Researcher: The target is a MoaF-like domain-containing protein from Pseudomonadota: MNTNSTPQKPLFAGRSFRVDYDGLSAHNIYSEDGESIHYAIVAGPYAGATGEARCAWQEISEGVYAISWQEADGATVVHVDDFVRGRSMAFFTAADKAFYRMQGPLTALADPSATQR

The starting nanobody, numbered sequentially along its chain, is: QVQLQESGGGLVQPGGSLRLSCAASGFTFSDSIMNWVRQAPGEGREWVSSINPAGSGTYYADSVKGRFTIARDNVKNTLYLLMDSLKSDDTAVYYCARRDKSGYPPGFDGLSWGQGTQVTVSS

Modeller: All structures and binding effects discussed here are computed, not measured.

Researcher: How does the binder fare with I33L+Y104V+F108D?

Modeller: It scores far below the starting design. Originally, I33 in CDR1 rests against target G48 and A49. In CDR3, Y104 meets target L24, Y39 and I41, and F108 covers target P45. The variant has no reliable placement. Losing two aromatic rings probably costs nonpolar packing, though no single mutation can be blamed.

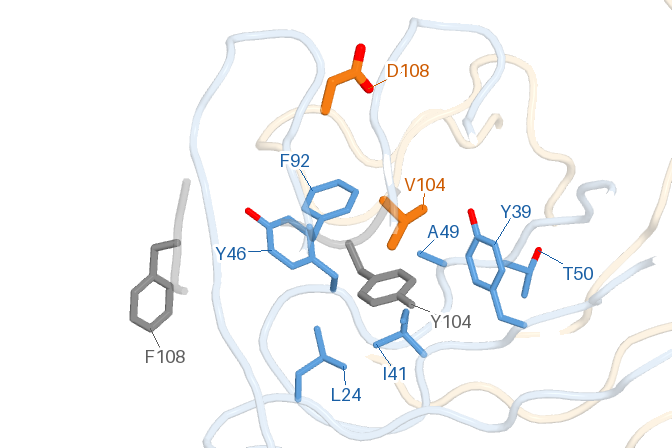
Y104V+F108D near target L24, Y39 and I41, with old side chains gray, new ones orange and target residues blue. Each close-up shows one of several predicted models, with close polar atoms joined by dashes; a bond that most other predictions lack is treated as absent in the text.

Researcher: What about G107S+D109E+L111D, all in CDR3?

Modeller: The modelled interface deteriorates, and the pose becomes uncertain. Beforehand, G107 grazes target P45 and Y46, D109 hydrogen-bonds to target Y46 and Y100, and L111 lies against target Y46. A longer acid might disturb that bonding, and aspartate seems a poor substitute for leucine beside a ring.

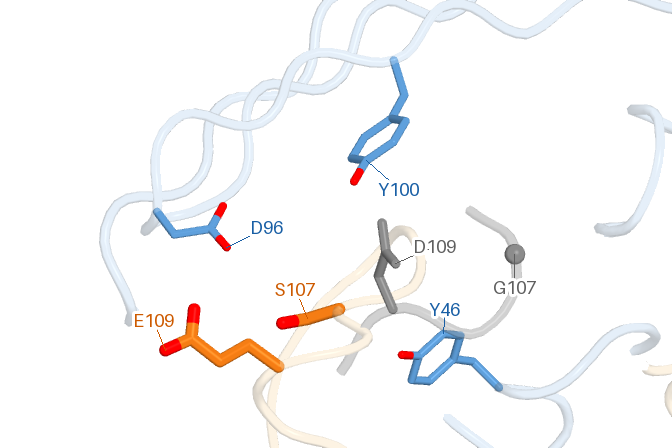
G107S+D109E overlaid on the earlier pose, with target Y46, D96 and Y100.

Researcher: And R99I+G110A+L111D?

Modeller: That variant is predicted to bind worse. Binder R99 and L111 both press on target Y46, which G110 only brushes. The new contacts cannot be trusted, but adding a carboxylate near this aromatic patch may contribute.

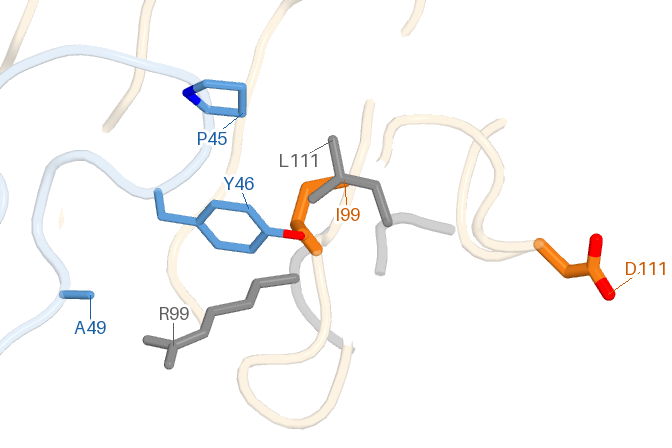
R99I+L111D overlaid on the earlier pose, with target P45, Y46 and A49.

Researcher: What does N35H do in CDR1?

Modeller: It is inferior by the score. The asparagine sits against target P45 and hydrogen-bonds to its backbone. With histidine, no convincing pose emerges, perhaps because the bulkier ring fits that space poorly.

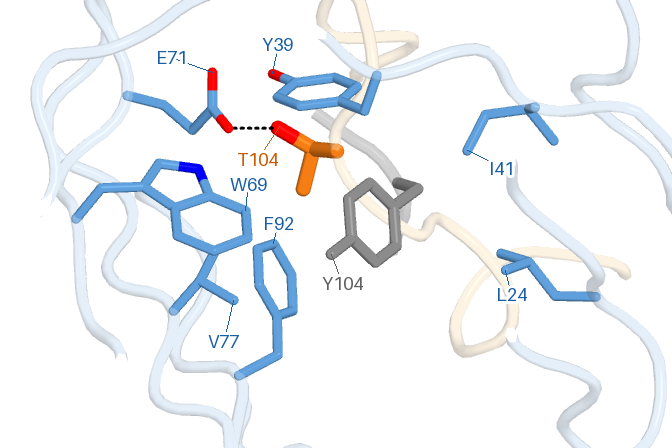
N35H's comparison is accompanied by Y104T near target L24, Y39 and I41.

Researcher: What does Y104T+G107Y+L111R do?

Modeller: It scores far below the starting design, with no dependable pose. Threonine probably cannot replace the ring that meets target L24, Y39 and I41. Tyrosine may crowd the spot where G107 skirts target P45 and Y46, while arginine replaces a nonpolar contact with target Y46.

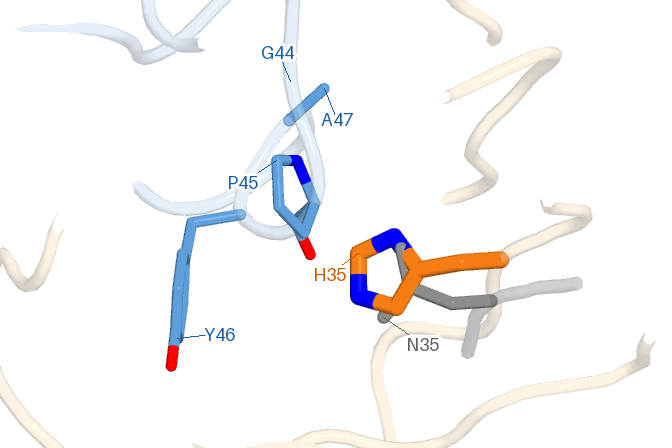
N35H beside target G44, P45, Y46 and A47.

Researcher: How about R99Y+L111G?

Modeller: By the model, it is much less likely to bind. Both original side chains lean on target Y46. The variant's placement is unresolved, but a rigid ring at 99 may fit badly, and glycine leaves no side chain at 111.

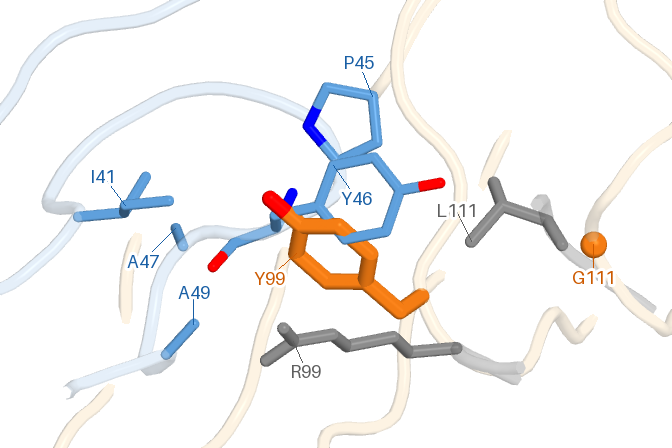
R99Y+L111G overlaid on the earlier pose, with target P45, Y46 and A47.

Researcher: And R99I alone?

Modeller: The modelled interface improves, so this variant replaces the starting design as the incumbent. Isoleucine keeps the contact with target Y46, although binder L111 loses its own. An uncharged aliphatic side chain plausibly suits that ring better. The earlier triple's decline therefore points to G110A, L111D or the combination.

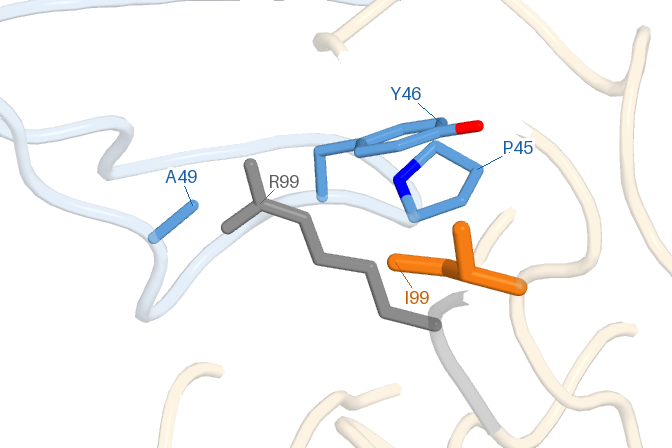
R99I beside target P45, Y46 and A49.

Researcher: What happens when L111Y is added?

Modeller: It scores far below the incumbent. Leucine here rests on target P45, while the tyrosine variant has no trustworthy pose. The contacts do not explain the loss in this version of the loop.

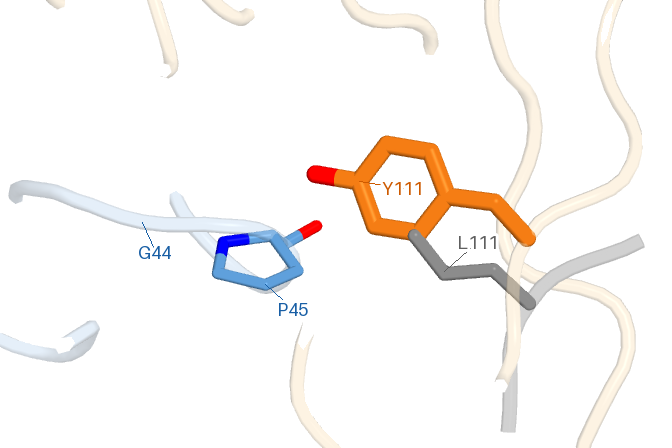
L111Y beside target G44 and P45.

Researcher: What of I99L+P105Y?

Modeller: It is predicted to bind far better and becomes the incumbent. Leucine stays against target Y46. Proline 105 touches target Y46 and Y100, and tyrosine extends that to target F92 and A94. Binder K101 gains target Y46, while Y104 leaves it and gains target Y21 and A26. Binder S50 loses its hydrogen bond to the target G44 backbone. Broader aromatic packing is a plausible cause, but neither mutation is isolated.

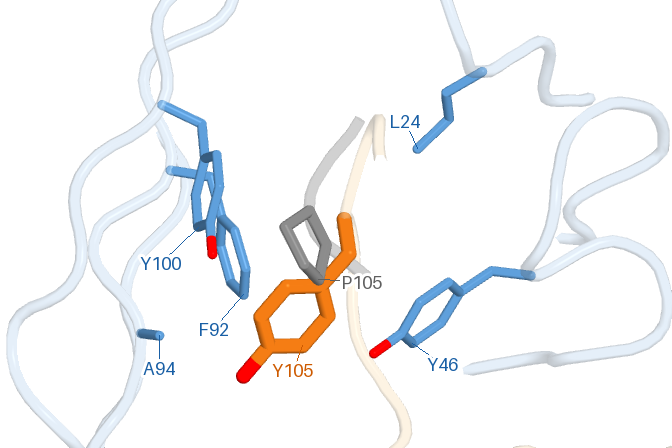
P105Y among target Y46, F92, A94 and Y100.

Researcher: How does D31S+S102T+L111Y compare?

Modeller: It scores above the incumbent, and all three mutations carry forward. Position 31 makes no lasting contact either way. Where S102 only skims the surface, threonine nestles against target T50 and hydrogen-bonds to its backbone. Y111 keeps the contact with target P45 and bonds to its backbone, as binder N35 stops doing so. Y104 trades target A26 for W69 and A90, P106 reaches target G23, and K101 loses its salt bridge to target D96. Since L111Y fares badly earlier, its effect apparently depends on the surrounding sequence.

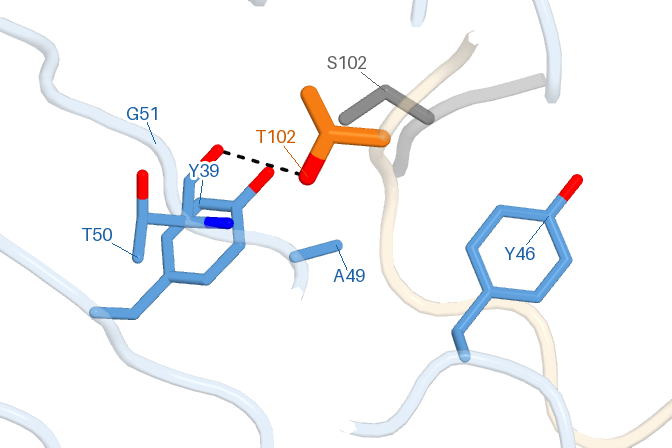
S102T near target A49, T50 and G51.

Researcher: And T102V+G107N+Y111R?

Modeller: The modelled interface deteriorates sharply, leaving no credible pose. Valine resembles threonine but lacks the hydroxyl, which may matter beside the target T50 backbone. Asparagine adds bulk near target P45 and Y46, and arginine replaces the ring on target P45, so the cause remains ambiguous.

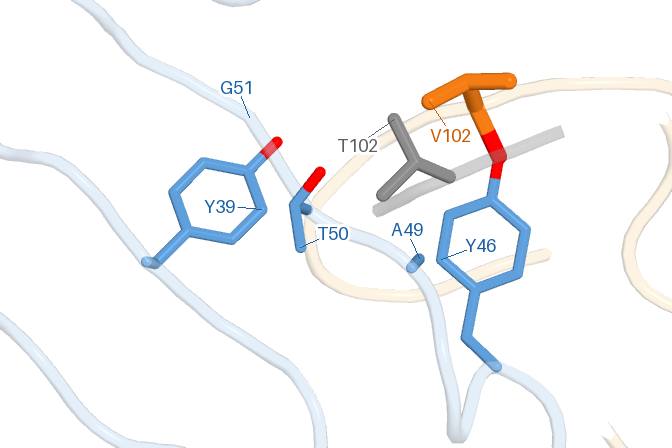
T102V near target Y39, T50 and G51.

Researcher: What comes of I33N+T102S+Y111R?

Modeller: It is far inferior by the score. N33 scarcely reaches target G48 and A49, and S102 gives up target T50, merely grazing target D73. R111 preserves both packing and hydrogen bonding at target P45. K101 regains its salt bridge to target D96, but P106 loses target G23, and Y104 gains target I41 while losing target A90 and a hydrogen bond to H79. The restored salt bridge seems unable to offset these losses.

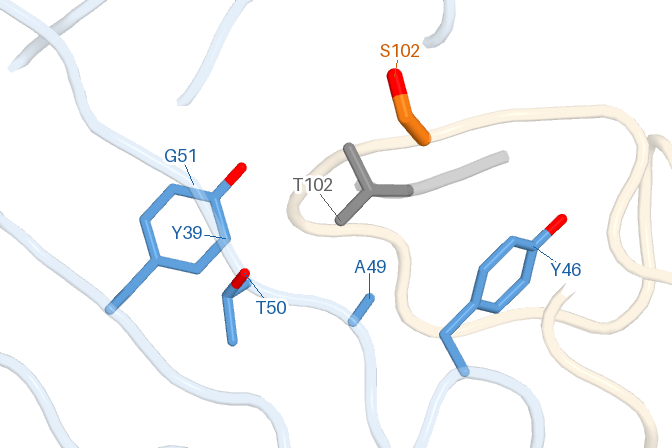
T102S near target A49, T50 and G51.

Researcher: What about K101G+D109T+Y111F?

Modeller: Predicted binding is much worse. Glycine largely surrenders lysine's contact with target Y46. T109 keeps its backbone hydrogen bond to target Y46 but loses the bond to target Y100. F111 lies against target P45 and Y46 without tyrosine's hydrogen bond. These polar links may matter, although their loss cannot be separated from that of the lysine.

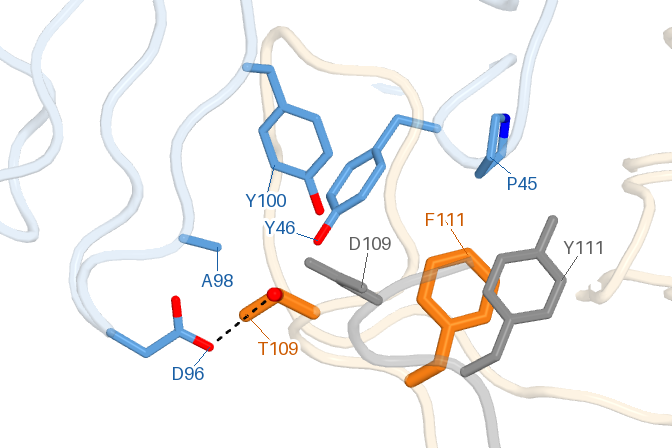
D109T+Y111F with target P45, Y46 and Y100.

Researcher: How does G103R+Y104A+Y105H do?

Modeller: It falls far below the incumbent in score. Y104 occupies a largely hydrophobic pocket lined by target Y21, L24, Y39, W69, V77, H79, A90, F92 and M102, hydrogen-bonding to target N28 and H79. Alanine only brushes target L24 and F92. H105 retains target F92 and Y100 but loses Y46 and A94. R103 gains packing against target Y46 as K101 loses it, and T102 shifts from target T50 to A49. Emptying the pocket is probably a major cost.

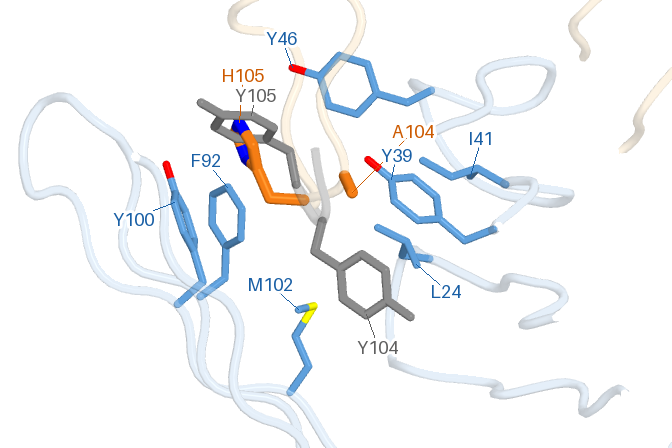
Y104A+Y105H among target L24, Y39, F92 and Y100.

Researcher: And Y59L+G103K?

Modeller: The model makes it much less likely to bind and cannot place it reliably. Y59 in CDR2 spans target V42, A47 and G48, which leucine may cover less well. G103 lightly touches target Y39, I41, Y46 and F92, where a long charged side chain may be awkward.

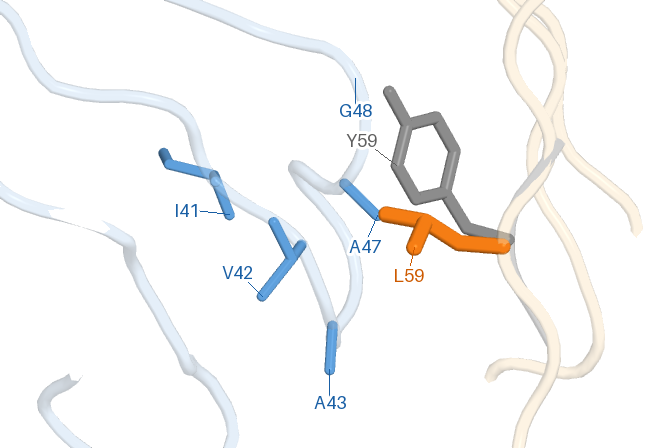
Y59L overlaid on the earlier pose, with target V42, A47 and G48.

Researcher: What does G103D do alone?

Modeller: It is predicted to bind far worse, with an uncertain pose. Aspartate would bring charge to the mostly aromatic surface that glycine skims. As the arginine and lysine variants also decline, this position may need glycine's small size, flexibility or neutrality.

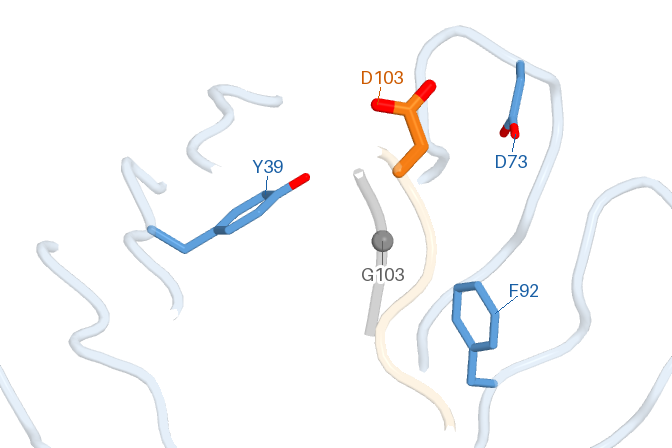
G103D near target Y39, D73 and F92.

Researcher: Which design is best overall?

Modeller: The incumbent, D31S+R99L+S102T+P105Y+L111Y, scores far above the start and has a confidently predicted interface: QVQLQESGGGLVQPGGSLRLSCAASGFTFSSSIMNWVRQAPGEGREWVSSINPAGSGTYYADSVKGRFTIARDNVKNTLYLLMDSLKSDDTAVYYCARLDKTGYYPGFDGYSWGQGTQVTVSS

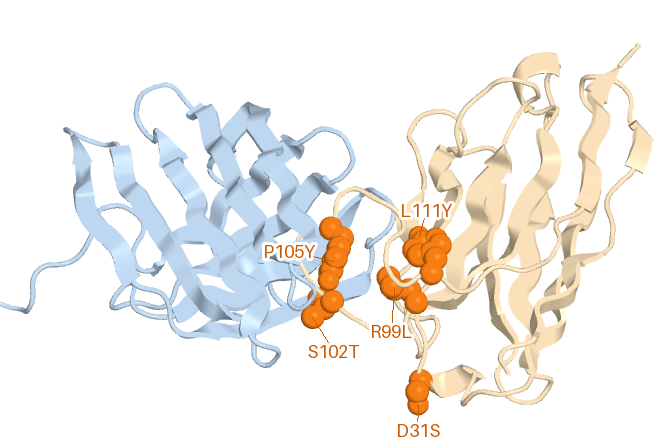
The whole final complex, with the target pale blue, the binder pale orange and mutated side chains as orange spheres.

Researcher: What does this target want from a binder?

Modeller: The predictions favor an aromatic CDR3, with Y104 filling the pocket and bonding to target N28 and H79, and Y105 covering target Y46, F92, A94 and Y100. They favor an aliphatic residue at 99 against target Y46. Hydrogen bonds come from T102 to the target T50 backbone, from D109 to target Y46 and Y100 and, in a compatible loop, from Y111 to the target P45 backbone. Binder I33, framework W47, S50, Y59, K101 and F108 pack along the target stretch from V42 to A49.

They disfavor charge at binder 103 and histidine at 35. Variants that shrink Y104, remove the ring at 59 or 108, or put charge at 111 also score poorly, though that evidence comes only from combined mutations.